The target is a BtpA/SgcQ family protein from an unclassified Vulcanisaeta, or possibly one domain of it, and the binder is a 64-residue miniprotein.

Target sequence: MPTLKFRDDRPTLIGVVHLPPLPGSIRYGGLDISTIVDFAVRNARVLDEAGFDAVILENYHDYPFRARVREPETIASMAIIAREVVRSVNIPVGINLLRNSGPEAAAIAAVLVHPSLGLTPTAKP

Starting binder: PIIKELDMETLERLEKEGDNSKDPVVVEMDGGKAIVIGLNKYAVRVLKRLLRLMPEVKIQQIID

This is the structural model for those sequences.
């Protein structure tokens, strides 16, 4: 994470936000994307204000047997959520797409990091 | 394993006395989680602020 400043004299504190099921996932129940954004922003801001060094957004509740996230609406939804969280906090924001969806998470990070949105890719399987 | 709840009173004591424990601390939030390894004074201050901002958070140290 080259944009995240790590301190040698203390542990790095990273919080994880577990997103509700995203559009396109098997468990998606129809929750409006704006509601998911509000949920993510609220939790990320609390972590930022508490003094965490970074936050990771994770589709924890999407979990199926699928090997990768391929649904365009899930990828688009994560990009929308991540953009709003990045705009709302002062710490690096990472994305973790479960399972084994590193290329998809990297695509989101590339779009949001360039141009200079401050998002740090964390999509290593 | 021994599970030790870390409430505000306990965190205040840890901040004052210092603690170099390496036992993991698990943070459970309604919307997420964190695991803290190395409960130094800085980490304790962050956990205190978190608990003030979100009092429903559950913070537990796992002592083996």
């Amino acid at each position: 994470m080259p944009t995240l400043k790590f301190r040698d004299d203390r542990p790095t504190l990273i919080g994880v936000v577990h997103l509700p099921p995203l559009p396109g996932s098997i468990r998606y129940g129809g929750l409006d994307i704006s509601t998911i954004v509000d949920f993510a922003v609220r939790n990320a801001r609390v972590l930022d204000e508490a003094g965490f060094d970074a936050v990771i957004l994770e589709n924890y509740h999407d979990y199926p047997f699928r090997a990768r996230v391929r649904e365009p609406e899930t990828i688009a939804s994560m990009a929308i959520i991540a953009r709003e969280v990045v705009r709302s906090v002062n710490i690096p924001v990472g994305i973790n797409l479960l399972r084994n969806s590193g290329p998809e998470a990297a695509a989101i990070a590339a779009v949001l990091v360039h141009p200079s949105l401050g998002l740090t890719p964390t999509a290593k399987p | 394993p021994i599970i030790k709840e870390l409430d505000m009173e306990t965190l205040e004591r840890l901040e004052k006395e210092g603690d170099n424990s390496k036992d993991p601390v698990v943070v459970e939030m309604d919307g997420g989680k964190a695991i803290v390894i190395g409960l130094n004074k800085y980490a304790v201050r962050v956990l205190k602020r978190l608990l003030r901002l979100m009092p429903e958070v559950k913070i537990q140290q796992i002592i083996d």

The site combines a target strand running from Leu13 to His18, a helix carrying Val46, Leu47, Glu49 and Ala50, and loops that supply Arg10, Gly51 and Phe52. All structures and outcomes here come from a prediction model, and real binding may differ. Each candidate changes the binder and is compared with the working design, the best one so far.

What does G32Y+V46F+L53K do to the starting binder? Its Gly32 grazes the target strand, Val46 rests against the target's Leu13, Ala50, Gly51 and Phe52, and Leu53 lies on the target's Val46, Glu49 and Ala50.

Predicted affinity falls sharply, and the candidate is dropped. The model cannot place it reliably, but two added rings may crowd the interface while lysine brings charge to a largely nonpolar patch.

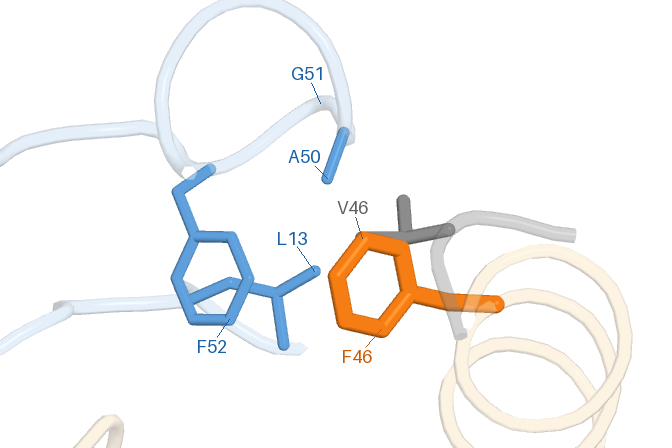
V46F beside the target's Leu13, Ala50, Gly51 and Phe52, with the old side chain gray, the new one orange and target residues blue. Only one of the repeated predictions is pictured each time, with dashes for its possible hydrogen bonds; the description keeps to bonds found in a majority of the models.

The binder's Gly31 makes a backbone hydrogen bond with the target's His18, while its Arg49 touches the target's Ala50 and hydrogen-bonds to that residue's backbone. How does G31K+R49L fare?

It is predicted to weaken binding greatly and is set aside, with no trustworthy pose. Leucine cannot donate arginine's side-chain hydrogen bond, and the loop may need glycine's flexibility.

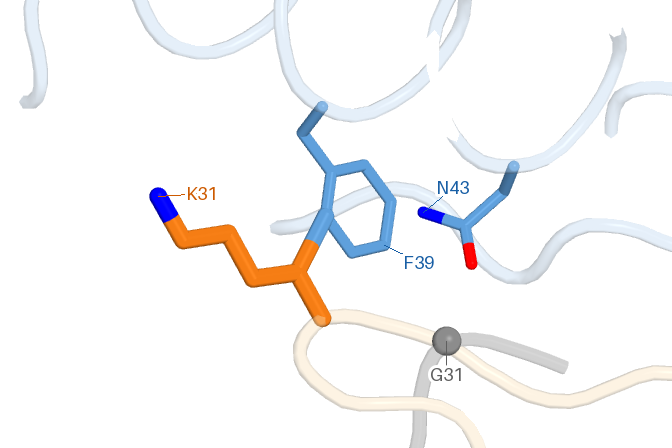
G31K near the target's Phe39 and Asn43.

What about V46A+R49H, which shrinks the binder's valine beside the target's Leu13 and Phe52 and replaces the arginine bonded to the target's Ala50?

Computed binding goes far down, so neither change stays. Ala46 only brushes the target's Leu13 and Ala50, probably leaving space unfilled. His49 lies against the target's Glu49 and Ala50, with its hydrogen bond now going to the Glu49 backbone.

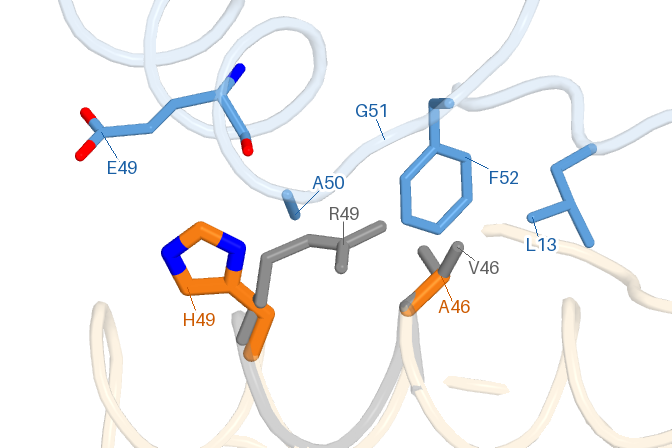
V46A+R49H with the target's Leu13, Glu49, Ala50, Gly51 and Phe52.

The binder's Lys33 pairs its backbone with the target's Val16 and leans on His18. Next to it Gly32 skims the same strand, while Leu53 covers the target helix. What follows from G32R+K33Y+L53Y?

The combination is computed to be highly unfavorable and is discarded. No dependable pose emerges, though the added bulk could disturb both strand pairing and helix packing.

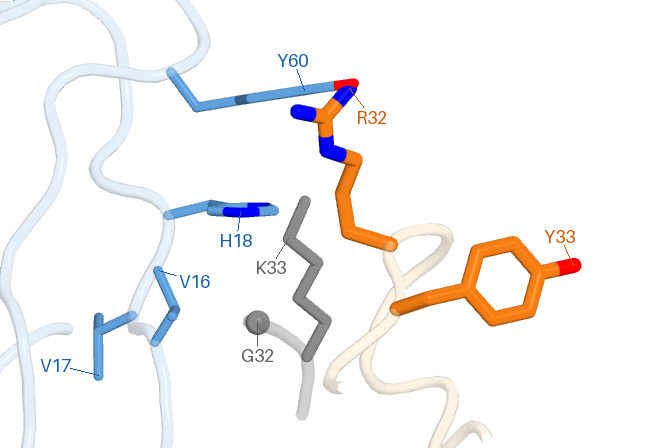
G32R+K33Y laid onto the earlier design's pose, beside the target's Val16, Val17, His18 and Tyr60.

How does K33H+V46I+L53I compare? It alters the binder's lysine on the target strand, its valine beside the target's Phe52 and its leucine on the target helix.

These changes are expected to reduce affinity and are left behind. Both isoleucines keep their predecessors' partners, and His33 adds packing on the target's Val16 and a hydrogen bond to His18. The binder's Tyr42 loses its bond to the target's Gly51 backbone, but the contacts offer no clear explanation.

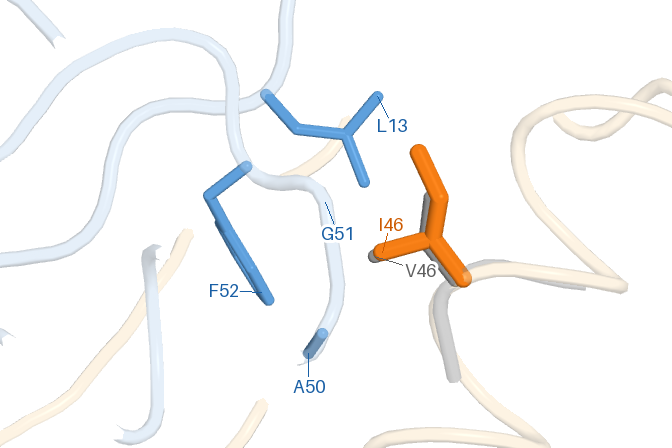
V46I among the target's Leu13, Ala50, Gly51 and Phe52.

The binder's Val46 and Leu50 both touch the target's Ala50 and Phe52. What happens when V46W+L50F makes both aromatic?

Predicted affinity drops steeply, and the working design stands. The pose is uncertain, but two large rings on neighboring helix turns plausibly need more room than this surface offers.

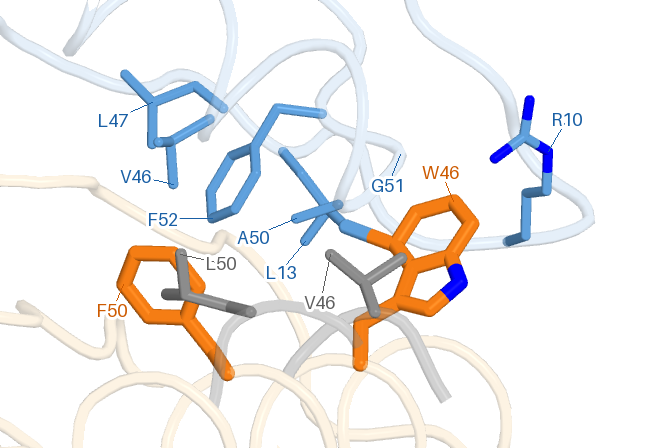
V46W+L50F near the target's Arg10, Leu13, Val46, Leu47, Ala50, Gly51 and Phe52.

Where does I37L+L50K+L53Y lead? The binder's Ile37 scarcely reaches the target's Pro11, whereas Leu50 and Leu53 flank the target's Ala50.

Computed binding goes down heavily, and the candidate is rejected without a settled pose. Burying lysine's charge near the target's Phe52 could be costly, and tyrosine may fit poorly against the helix.

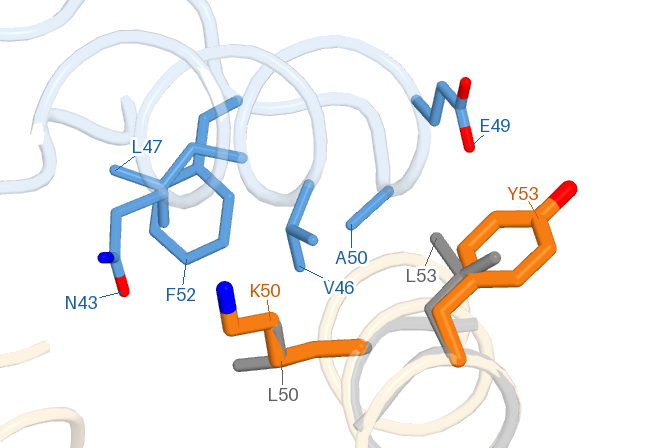
L50K+L53Y laid onto the earlier design's pose, with the target's Asn43, Val46, Leu47, Glu49, Ala50 and Phe52.

The binder's Val36 sits on the target's Leu13, which Ala43 just grazes, and Leu53 meets the target helix. What is the effect of V36P+A43L+L53F?

The trio is predicted to weaken binding severely and is not kept. Its placement is unreliable. Proline lacks a backbone NH and often disrupts strands, so the binder's own fold may suffer.

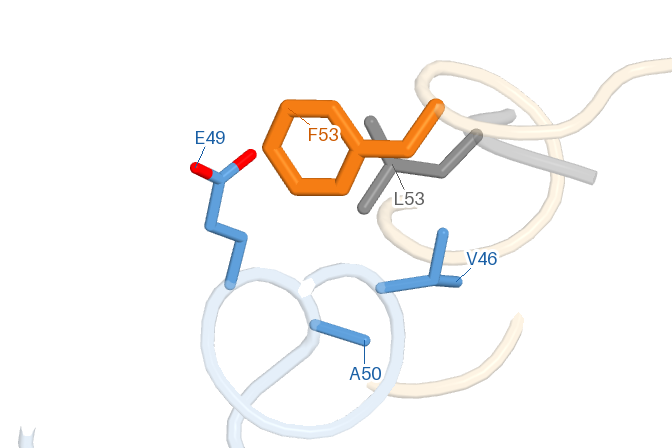
L53F beside the target's Val46, Glu49 and Ala50.

What comes of G18D+D19S+V26I? These changes affect two loop residues and one in the binder's second strand, none in steady contact with the target.

Predicted affinity rises, and this becomes the working design. The new residues make no steady target contact either. Elsewhere, the binder's Lys33 gains packing on the target's Val16, while Tyr42 loses its bond to the target's Gly51. The benefit may be indirect, through the binder's own conformation, and cannot be assigned to one change.

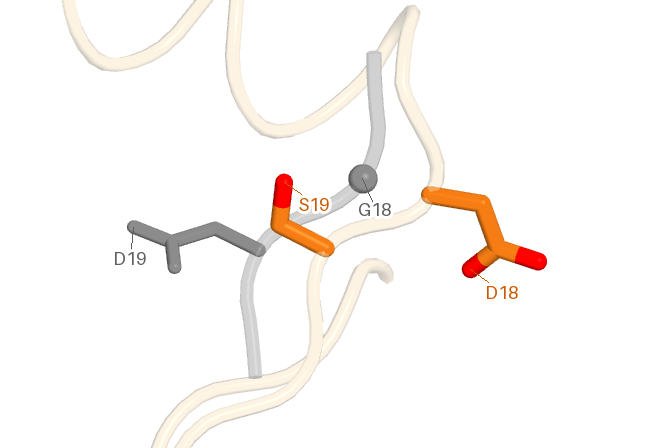
G18D+D19S, with no target residue close enough to draw.

Neither the binder's new Asp18 nor its helical Val44 steadily touches the target. How does D18N+V44L turn out?

The pair is computed to be unfavorable and is dropped. Both positions remain out of contact, but the binder's Lys33 stops packing on the target's Val16, and Leu53 on the target's Val46. A small internal rearrangement may be reaching the interface.

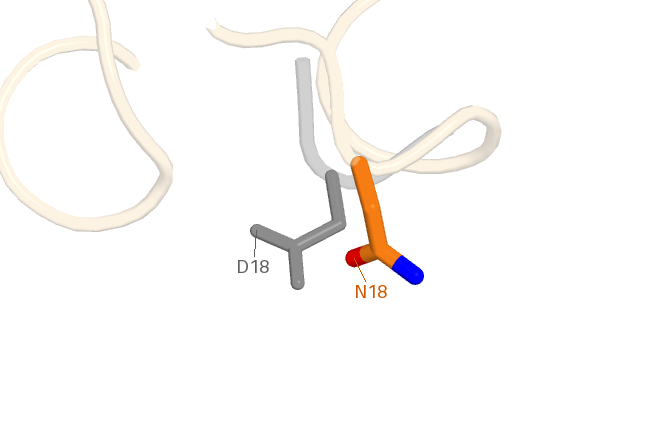
D18N, with no target residue near enough to show.

What does G31E+R49K do, given that the binder's Gly31 bonds to the target's His18 backbone and its Arg49 to the target's Ala50 backbone?

It is expected to reduce affinity greatly and is set aside. Glu31 rests on the target's Phe39, and Lys49 on the target's Glu49 and Ala50. Both original hydrogen bonds are gone, which probably outweighs the binder's Tyr42 regaining its bond to the target's Gly51. Even with the same charge, lysine does not reproduce arginine's contact.

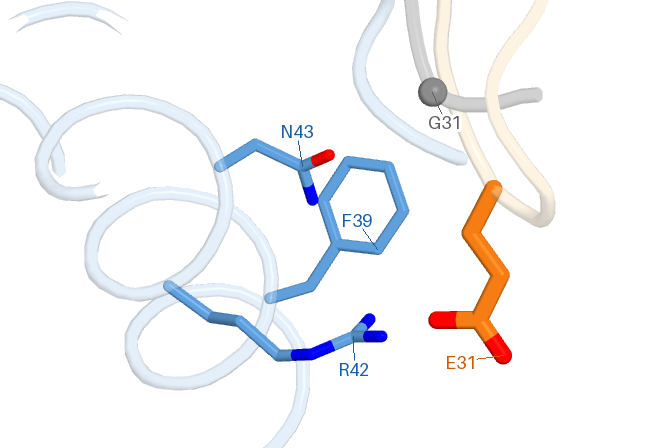
G31E near the target's Phe39, Arg42 and Asn43.

The binder's Gln-free first strand carries Lys4 and its second carries Glu28, neither with a steady target partner. What happens with K4Q+E28R?

Computed binding goes up, and both changes join the working design. Gln4 makes no steady contact, but Arg28 lies across the target's Val16 and His18 and forms a salt bridge with its Glu58.

The pose also shifts. The binder's Gly31 and Lys33 give up their backbone bonds, and its second strand takes over the pairing, with Val25 bonding to the target's Thr12 and Ile14 and packing on Leu13. Reversing the charge near the target's Glu58 plausibly favors this arrangement, although E28R is never tested alone.

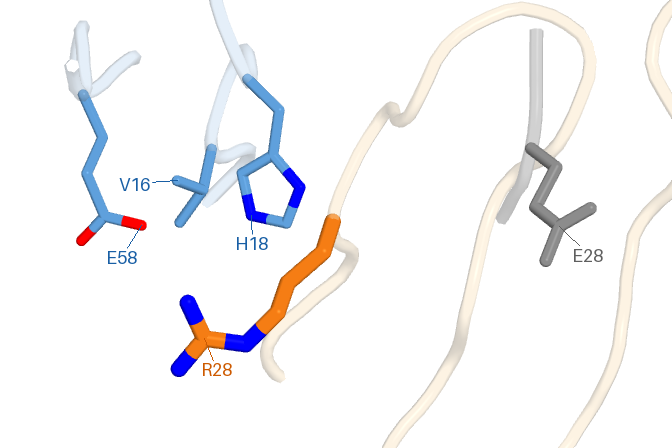
E28R with the target's Val16, His18 and Glu58, the old binder laid onto the new pose.

In this pose, the binder's Ile26 skims the target's Ile14 and Val16, Tyr42 hydrogen-bonds to the target's Arg10 and Gly51, and Glu56 forms a salt bridge with the target's Arg42. How does I26T+Y42E+E56Y fare?

Predicted affinity is essentially unchanged, so the working design stays. Thr26 keeps the light contact, Glu42 hardly reaches the target's Arg10, and Tyr56 has no steady partner. The lost bonds may be dispensable, or their loss offset in ways the contacts do not show.

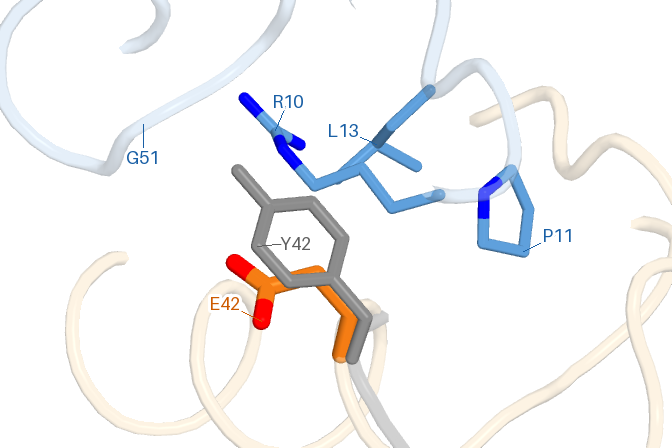
Y42E beside the target's Arg10, Pro11, Leu13 and Gly51.

What about N40M+V46F+E56S? The binder's Asn40 touches the target's Pro11, Val46 nestles among the target's Leu13, Ala50, Gly51 and Phe52, and Glu56 pairs with the target's Arg42.

This candidate is computed to be strongly unfavorable and is discarded. Met40 and Ser56 make no steady contact, and Phe46 meets the target's Arg10, Leu13 and Gly51 but misses Ala50 and Phe52. The binder's Lys22 gains a bond to the target's Asp8 backbone, but Tyr42 loses its bond to the target's Gly51, and Arg45 approaches the like-charged target Arg10. The ring may be too large for valine's niche.

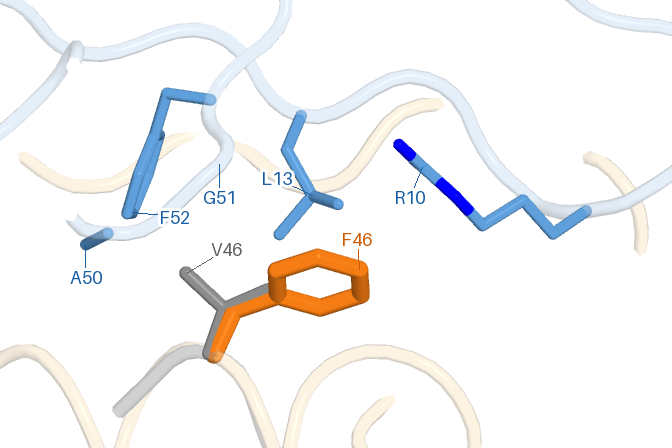
V46F with the target's Arg10, Leu13, Ala50, Gly51 and Phe52.

What is the effect of E12D+Q60R, where the binder's Glu12 and Gln60 have no lasting target contact?

Computed binding holds about level, and the changes are not adopted. Neither new residue engages the target, which probably explains the tolerance.

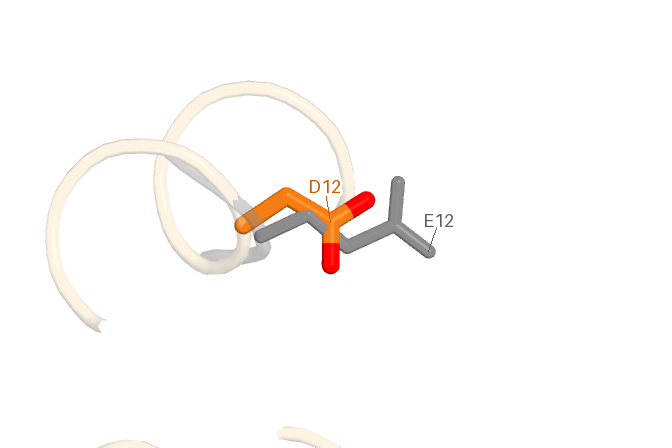
E12D, with no target residue within drawing range.

The binder's Asp30 hydrogen-bonds to the target's His18 and His61, and Leu53 spans the target's Val46, Glu49 and Ala50. Where does D30N+L53V lead?

It is predicted to weaken binding and is rejected. Asn30 has no steady partner, and Val53 reaches only the target's Val46. The binder's Val25 lets go as its Gly31 and Lys33 resume their earlier pairing. Since Arg28 is still present, that arginine alone appears insufficient to hold the newer pose.

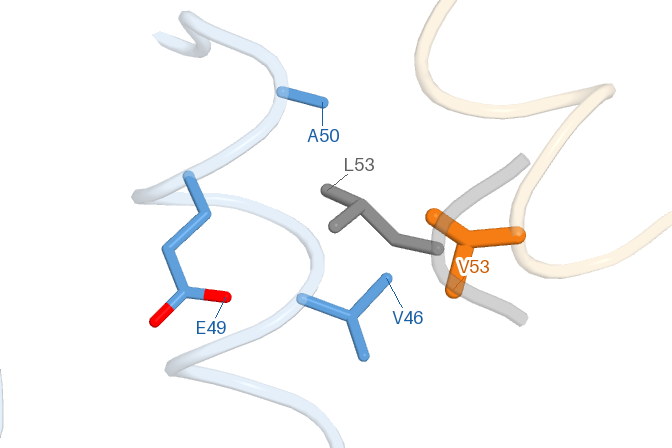
L53V beside the target's Val46, Glu49 and Ala50.

How does R28Q+Y42W compare? It replaces the binder's arginine paired with the target's Glu58 and its tyrosine bonded to the target's Arg10 and Gly51.

Predicted affinity falls, and neither change is retained. Gln28 makes no steady contact, while Trp42 packs against the target's Arg10 and Leu13 without hydrogen bonds. The earlier pairing through the binder's Gly31 and Lys33 returns. The missing salt bridge is a likely cause, though tryptophan may contribute.

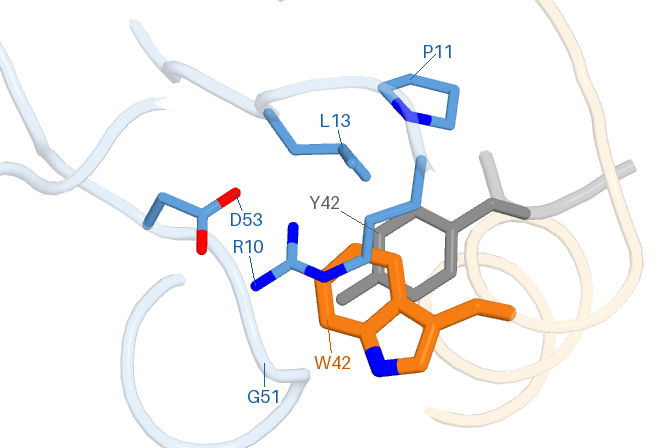
Y42W near the target's Arg10, Pro11, Leu13, Gly51 and Asp53.

The binder's Arg13 and terminal Asp64 lack steady target contacts. What does R13K+D64N do?

Expected affinity stays much the same, as does the working design. Both replacements remain out of contact, consistent with little effect.

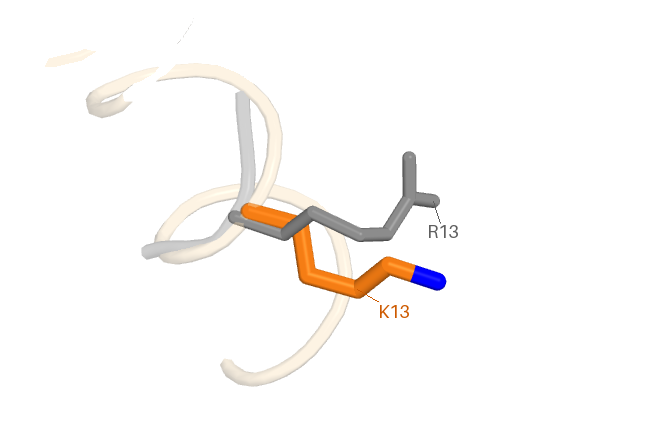
R13K, with no target residue close enough to appear.

The best design overall carries K4Q+G18D+D19S+V26I+E28R. It is predicted to bind far more strongly than the starting binder, and its interface is modelled with confidence.

Final binder: PIIQELDMETLERLEKEDSNSKDPVIVRMDGGKAIVIGLNKYAVRVLKRLLRLMPEVKIQQIID

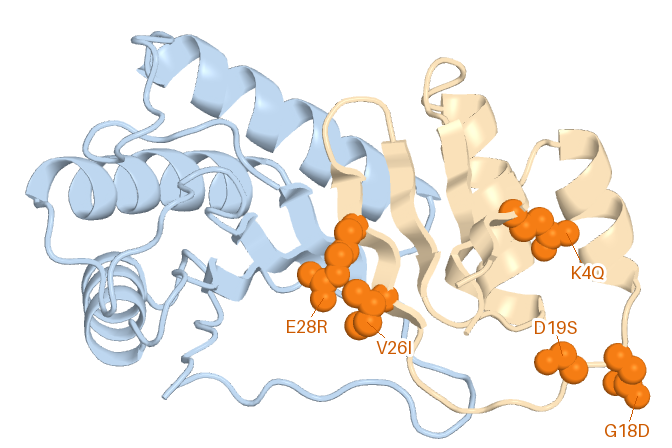
The whole final complex, with the target pale blue, the binder pale orange and side chains that differ from the start as orange spheres.

For this target, the predictions favor a binder strand that pairs along the backbone from the target's Thr12 to His18. The binder's Val25, Val27 and Met29 provide those hydrogen bonds, and their nonpolar side chains meet the target's Leu13, Phe52 and Leu47, respectively. Two charged binder residues appear to secure the pairing: Arg28, facing the target's Glu58, and Asp30, facing its His18 and His61.

On the binder's helix, the predictions favor compact, nonpolar valine at 46, leucine at 53 against the target helix, and arginine at 49 to reach the target's Ala50 backbone. The binder's Tyr42 and Glu56 seem more negotiable. Because changes always come in groups, these individual preferences remain inferences. The predictions argue against aromatic rings at binder positions 46, 50 and 53, lysine at 50 or 53, shrinking 46 or 53, replacing Arg49, and neutralizing 28 or 30.